Mutating an antibody Fv against the RNA-binding protein KhpA

The target is KhpA from Candidatus Chisholmbacteria, possibly a single domain of it: MKPLLEHLLKSIADHPDAVTVSEQQDSTGTVVLNASVHPEDMGRVIGKQGRIINAIRTLVKVKALKAGQRVLINLNEPQKSPTESSQDSPPEPPQPPTPNPDHPPKS

The starting Fv has these heavy-chain and light-chain sequences: VH: EVQLVESGGALVQPGRSLRLSCAASGFTFSDYNMHWVRQAPGKGLEWVSGIISIINEAGYADSVKGRFTISRDNAKNSLYLQVNSLRAEDTALYYCVKEAPYSGYEIPGWIRLDYWGQGTLVTVSS VL: DIVMTQFPLSLPVTPGEPASISCRSSQSLLFSNGKNYLDWYLQKPGQSPQLLIYLASNRASGVPDRFSGSGSGTDFTLKISRVEAEDVGVYYCMQNALLFTFGQGTRLEIK

Folding the sequences together gives this model.
């Protein structure tokens, strides 16, 4: 799975040579992929409302399913401004959204 | 409001094919990964297939691999499941399921399933 | 494959009494981030499944606080501190570690 994730990130990044992916297996048997990208690429890799990183994560899990392999993908924060990752507050619970901000009827 | 409306379920003989459809509204369909989950009568839920939002990639449960094909048409806000070589054990209510939006946080590897349709019934009987 | 086993499969309960449902996975659902990738769903009669508890112990939005989840690794429990008539339905645990596998379901009924 490391080559797949690395390829996807390099295809998105403006700085593909700053893309690094490490792979290790933790004590639970999970493959942990730790990815770093150039700070200027963080917003691009995450995408609006996380749609890019969510698509990448589901894709990697789908490909790993064939091998019966559990996978965890960490996107390491660059040593930079927390504004791009300022959502350190507790996770919002899943909920059925009424008017969803990602349903843009507005031009 | 999010709506997922499945159709195309029918009573069919073994070995036949069907195309299930899911009409989506109330959200930007092309931004979300989508799934099919089925429920056989008197049994539990089974994930069948999922499809990625931004690229044409899909996954399948072993029980349907090679016989079922998931697809999407973003211009029509529609999700499809082509179900071929149907068997009695494919008899089930088939749900169209949406992944949730990223809500200002991210939990690595956790996939949220936030909206389910009402399902479309496929019955495979001789 | 991760096998999910629930018990009991049928749970008749007197209104106002507590209820407890167990879920066991064939593999640990605990990841190195300290989170257990197990979710609970409720399917009320004639309805689609709805998310009740996520990541073992977090209530989904709008879920009453009489519902609680606990457990870690391979053994998980859903508790209802005081069952109400609206709680009838089938409860499923689902592993979210290797895409998705559901337990067989626990039918909660008022006796």

The site centres on a helical stretch of the target, where the basic residues Arg51, Arg57, Lys61 and Lys63 lie among Ala55, Thr58, Leu59, Val62 and Leu65. The heavy chain covers much of this surface, while the light chain meets Lys61, Val62 and Leu65 and reaches on to Arg70 in a loop and Leu72 in a strand. Residues are numbered sequentially along each chain, not by an antibody numbering scheme.

All structures and binding effects described here are computed, not measured. Each round compares one mutation with the parent sequence, the best design up to that point.

1. Heavy-chain Asn33→Trp, in CDR-H1, is predicted to be damaging. Asn33 lies against target Thr58 and hydrogen-bonds to it, whereas the tryptophan variant finds no reliable binding arrangement. A bulky indole probably cannot reproduce the close polar fit of the small amide. Asn33 stays.

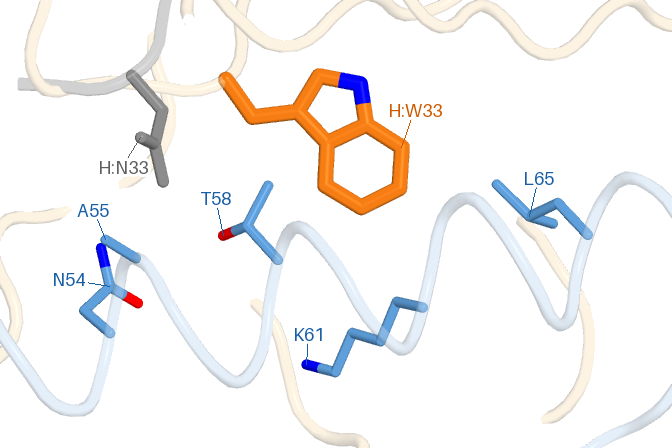
Heavy-chain Asn33→Trp, with the old side chain in gray, the new one in orange and target Asn54, Ala55, Thr58, Lys61 and Leu65 in blue. In every panel, a dashed line is a polar contact in that particular model; the text follows the consensus of the predictions, so the two can differ.

2. Heavy-chain Tyr32→Arg, also in CDR-H1, is predicted to be tolerated. The tyrosine only grazes target Gln49 and Asn100, and the arginine is just as marginal beside Gln49 and Asp102. The Fv shifts, and heavy-chain Tyr102 picks up target Ile46. Neither side chain seems engaged enough to matter, and the parent sequence is kept.

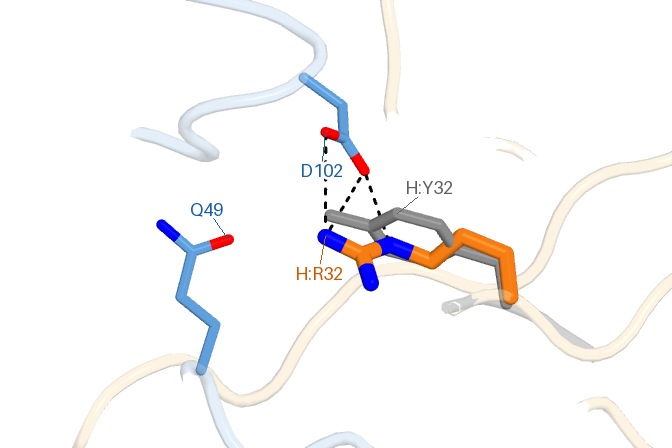
Heavy-chain Tyr32→Arg near target Gln49 and Asp102, with the old binder superimposed on the new pose.

3. For heavy-chain Pro108→Val, in CDR-H3, the predicted effect is neutral. Proline rests on target Leu72, while valine meets Asn74 on the same strand. As the Fv shifts, heavy-chain Tyr32 gains a hydrogen bond to target Gln49, and heavy-chain Tyr102 trades its packing on Gln49 for Ile53. Heavy-chain Glu106 no longer packs against target Arg57, and light-chain Leu30 loses its backbone hydrogen bond to target Arg70. Gains and losses appear to cancel, and valine is not adopted.

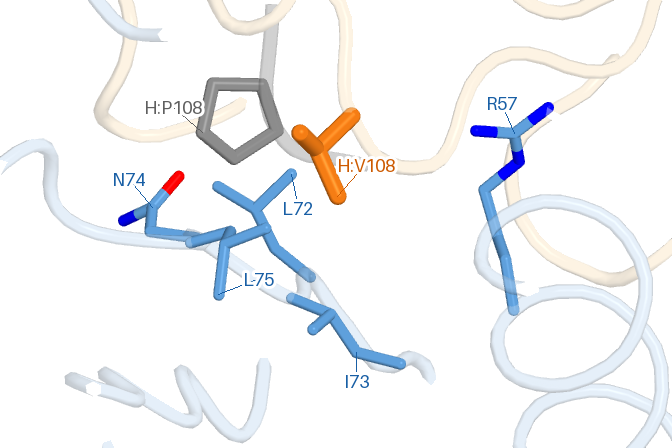
Heavy-chain Pro108→Val with target Arg57, Leu72, Ile73, Asn74 and Leu75.

4. Light-chain Leu30→Tyr, in CDR-L1, is expected to bind about as well as the parent sequence. Leu30 hydrogen-bonds to target Arg70 through its backbone; tyrosine loses that bond and merely brushes Thr28. In the shifted complex, light-chain Tyr37 meets target Leu72, heavy-chain Pro108 meets Asn74, and heavy-chain Tyr102 moves from Gln49 to Ile53. These contacts may offset the loss, but the new ring finds little to do. Leu30 remains.

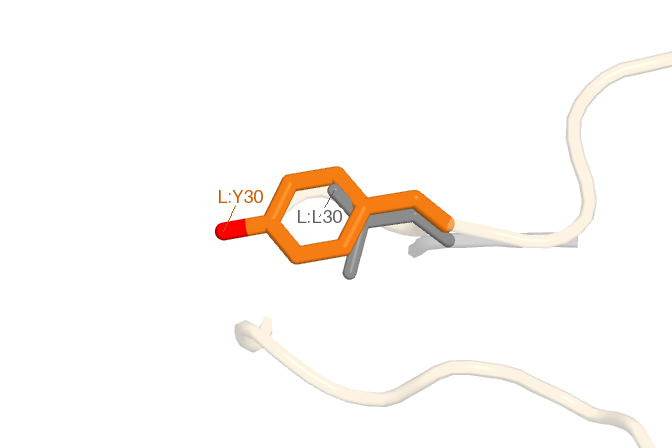
Light-chain Leu30→Tyr, with the old binder superimposed on the new pose and no target residue near enough to draw.

5. Heavy-chain Gly109→Met, in CDR-H3, is predicted to be advantageous. Glycine offers only a backbone hydrogen bond to target Lys61. Methionine keeps it and adds a side chain that lies against helical Arg57 and Lys61 and the strand residues Val71, Leu72 and Ile73. A flexible nonpolar chain suits such a spot, since arginine and lysine have long hydrocarbon stems. The Fv shifts, heavy-chain Glu106 loses its salt bridge and packing with target Arg57, and heavy-chain Tyr102 stops packing on target Gln49, but the newly buried surface apparently outweighs this. Met109 enters the parent sequence.

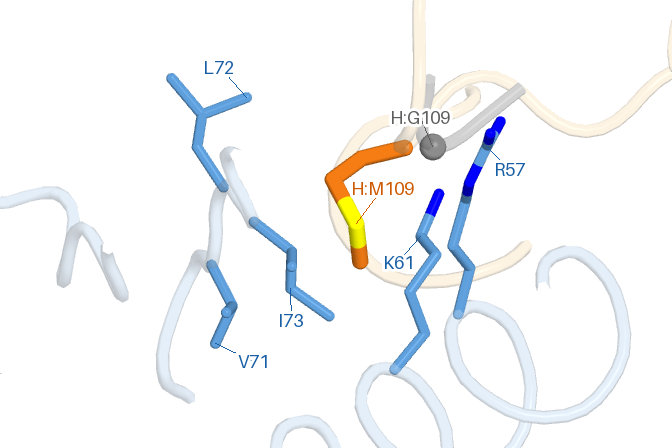
Heavy-chain Gly109→Met with target Arg57, Lys61, Val71, Leu72 and Ile73.

6. Light-chain Leu99→Gln, in CDR-L3, is predicted to be severely damaging. Leucine sits against target Lys61, Val62 and Leu65, and with glutamine no convincing complex emerges. The two side chains are similar in size, so the likely problem is a polar amide placed on a largely nonpolar patch. The mutation is discarded.

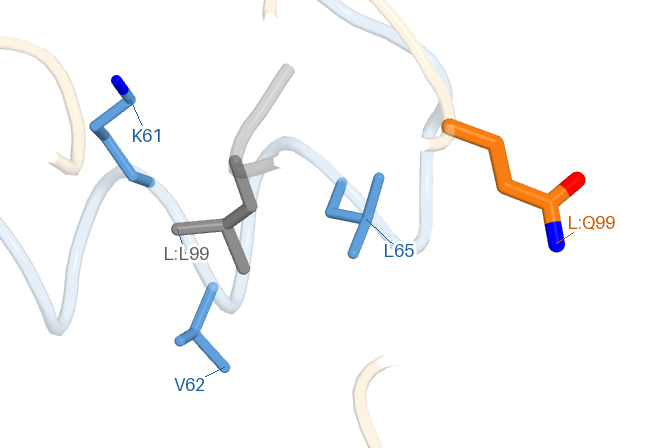
Light-chain Leu99→Gln beside target Lys61, Val62 and Leu65, with the variant superimposed on the earlier design's pose.

7. With heavy-chain Gly104→Thr, in CDR-H3, the predicted effect is negative. Glycine makes no consistent contact, and threonine only skims target Arg57 and Pro94 as the Fv shifts. The contacts do not explain the decline, although the loop may need a backbone shape that glycine adopts more easily than a branched residue. Gly104 is retained.

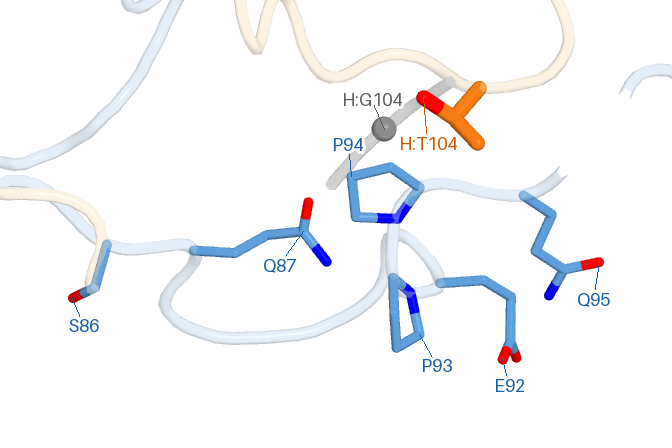
Heavy-chain Gly104→Thr with target Ser86, Gln87, Glu92, Pro93, Pro94 and Gln95.

8. Heavy-chain Asp31→His, in CDR-H1, is predicted to be tolerated. Aspartate forms a salt bridge with target Arg51, and histidine stays against that residue without the charge pairing. A shift brings heavy-chain Pro101 onto target His103 and breaks the backbone hydrogen bond between heavy-chain Tyr102 and target Gln49. The salt bridge therefore looks dispensable, perhaps because water competes for it. With no gain, Asp31 stays.

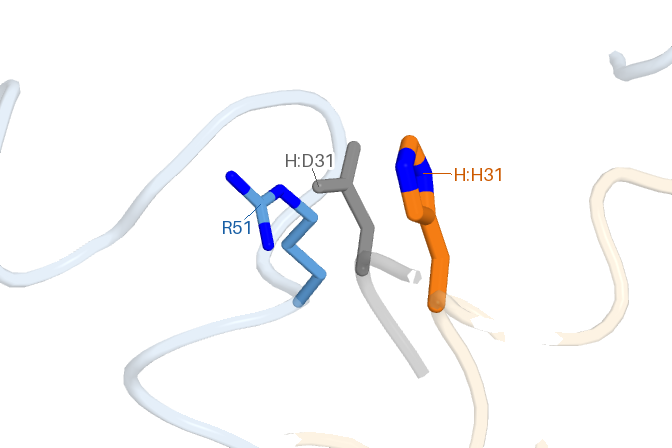
Heavy-chain Asp31→His with target Arg51.

9. Heavy-chain Pro108→Met is expected to give a stronger binder. In the current parent sequence, proline lies against target Arg57 and hydrogen-bonds to it through the backbone. With the Fv shifted, methionine instead reaches helical Ile53 and Ile73 in the strand. Its length probably lets it span nonpolar surface that the compact proline and valine do not, though valine was tried before Met109 was present. Met108 is carried forward.

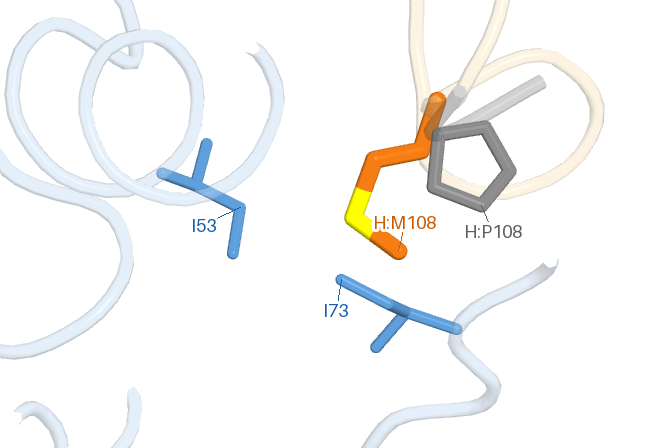
Heavy-chain Pro108→Met with target Ile53 and Ile73, the old binder superimposed on the new pose.

10. The predicted effect of heavy-chain Asn33→Asp is strongly negative. Asn33 now hydrogen-bonds to the backbone of target Asn54 as well as to Thr58, against which it still rests. Aspartate instead forms a salt bridge with target Lys61, and the Fv docks differently. It has nearly the shape of asparagine, but it is charged and its side chain cannot donate a hydrogen bond. Taken with the tryptophan result, this suggests that both the size and the chemistry of the amide matter. The parent sequence is unchanged.

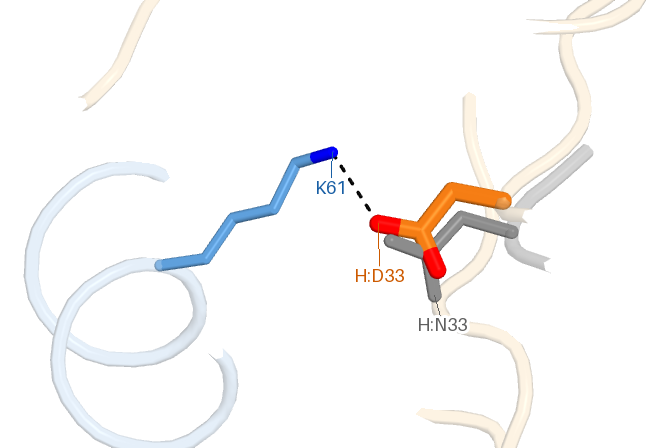
Heavy-chain Asn33→Asp with target Lys61, the old binder superimposed on the new pose.

11. Heavy-chain Ile111→Ser, in CDR-H3, is expected to be a much weaker binder. Isoleucine nestles against target Arg57, Thr58 and Lys61, while the serine variant has no dependable placement on the target. A short polar side chain would leave this central part of the helix poorly covered. Ile111 is kept.

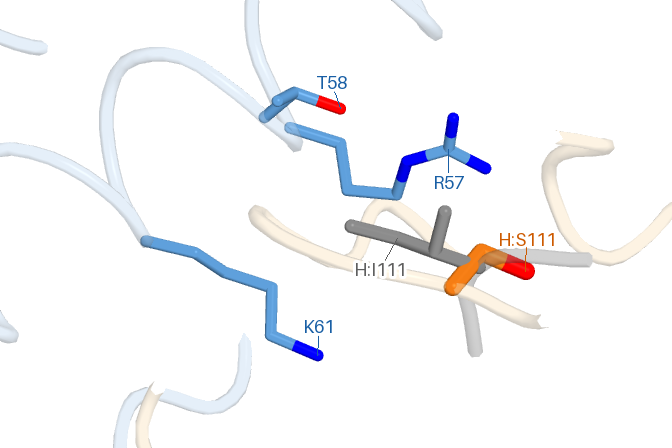
Heavy-chain Ile111→Ser beside target Arg57, Thr58 and Lys61, with the variant superimposed on the earlier design's pose.

12. Light-chain Leu99→Tyr is predicted to be highly damaging. Tyrosine touches the same target residues as leucine, Lys61, Val62 and Leu65, but the Fv shifts and heavy-chain Ile111 loses its packing on target Thr58. The larger, rigid ring may wedge the neighbouring interface apart, so keeping the same partners need not mean keeping the same fit. Tyrosine is set aside.

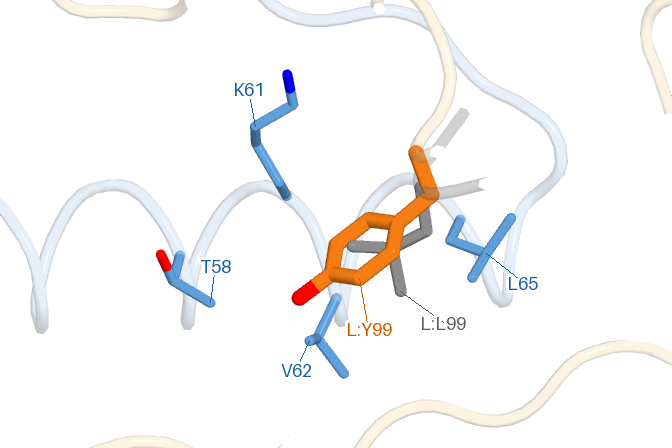
Light-chain Leu99→Tyr with target Thr58, Lys61, Val62 and Leu65.

13. For heavy-chain Arg112→Thr, in CDR-H3, the predicted effect is strongly negative. Arg112 has no lasting contact with the target, yet the threonine variant yields no reliable complex. Direct contacts cannot account for this; the arginine may help hold the loop in shape. It remains in the parent sequence.

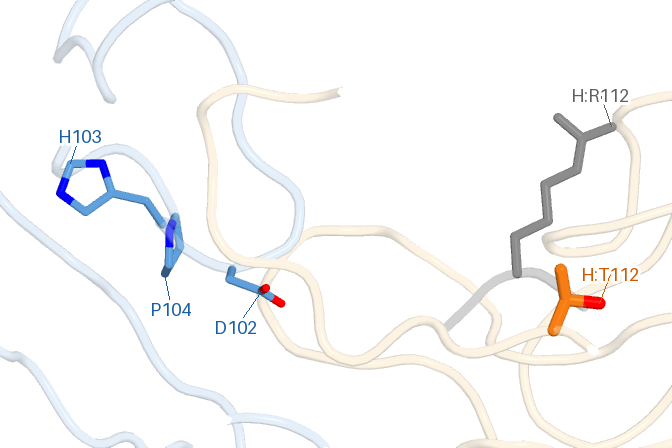
Heavy-chain Arg112→Thr with target Asp102, His103 and Pro104.

14. Light-chain Leu99→Ile is predicted to be advantageous. Isoleucine keeps the contacts with target Lys61 and Val62 and gives up Leu65. Elsewhere, heavy-chain Tyr105 gains packing on target Leu75 and a hydrogen bond to its backbone. Unlike glutamine or tyrosine, isoleucine preserves both the size and the nonpolar character of leucine. Its different branching may seat the Fv better, though the benefit could be indirect. Ile99 joins the parent sequence.

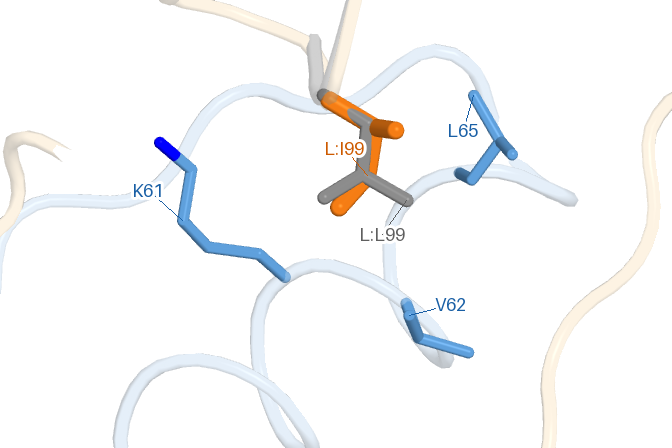
Light-chain Leu99→Ile with target Lys61, Val62 and Leu65.

The best design combines heavy-chain Pro108→Met and Gly109→Met with light-chain Leu99→Ile. It has a confidently modelled interface and is expected to be a much stronger binder than the starting Fv.

Its sequences are: VH: EVQLVESGGALVQPGRSLRLSCAASGFTFSDYNMHWVRQAPGKGLEWVSGIISIINEAGYADSVKGRFTISRDNAKNSLYLQVNSLRAEDTALYYCVKEAPYSGYEIMMWIRLDYWGQGTLVTVSS VL: DIVMTQFPLSLPVTPGEPASISCRSSQSLLFSNGKNYLDWYLQKPGQSPQLLIYLASNRASGVPDRFSGSGSGTDFTLKISRVEAEDVGVYYCMQNALIFTFGQGTRLEIK

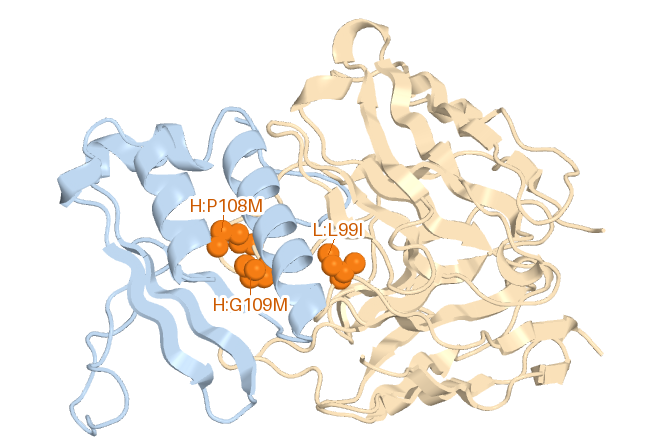
The final complex, with the target in pale blue, the binder in pale orange and the side chains that differ from the start as orange spheres.

Against this site on KhpA, the predictions favor well-fitted nonpolar packing around a precise polar anchor. Long, flexible side chains at heavy-chain positions 108 and 109 cover the surface between the helix and the strand, including target Ile53, Arg57, Lys61, Leu72 and Ile73. Heavy-chain Ile111 covers target Arg57, Thr58 and Lys61. Light-chain position 99 calls for a medium-sized aliphatic residue against target Lys61 and Val62, with isoleucine the best of those tried. The anchor is heavy-chain Asn33, whose small neutral amide sits by target Asn54 and Thr58.

The predictions argue against tryptophan or aspartate at heavy-chain position 33, serine at heavy-chain position 111, and polar or bulky residues at light-chain position 99. They also favor keeping heavy-chain Gly104 and Arg112, despite their lack of steady contacts. Heavy-chain positions 31 and 32 and light-chain position 30 accept the changes tried without gain. Although the site is rich in basic residues, charge pairing alone is a poor guide: salt bridges can be lost with no net predicted cost, and a new one does not make up for a disrupted fit.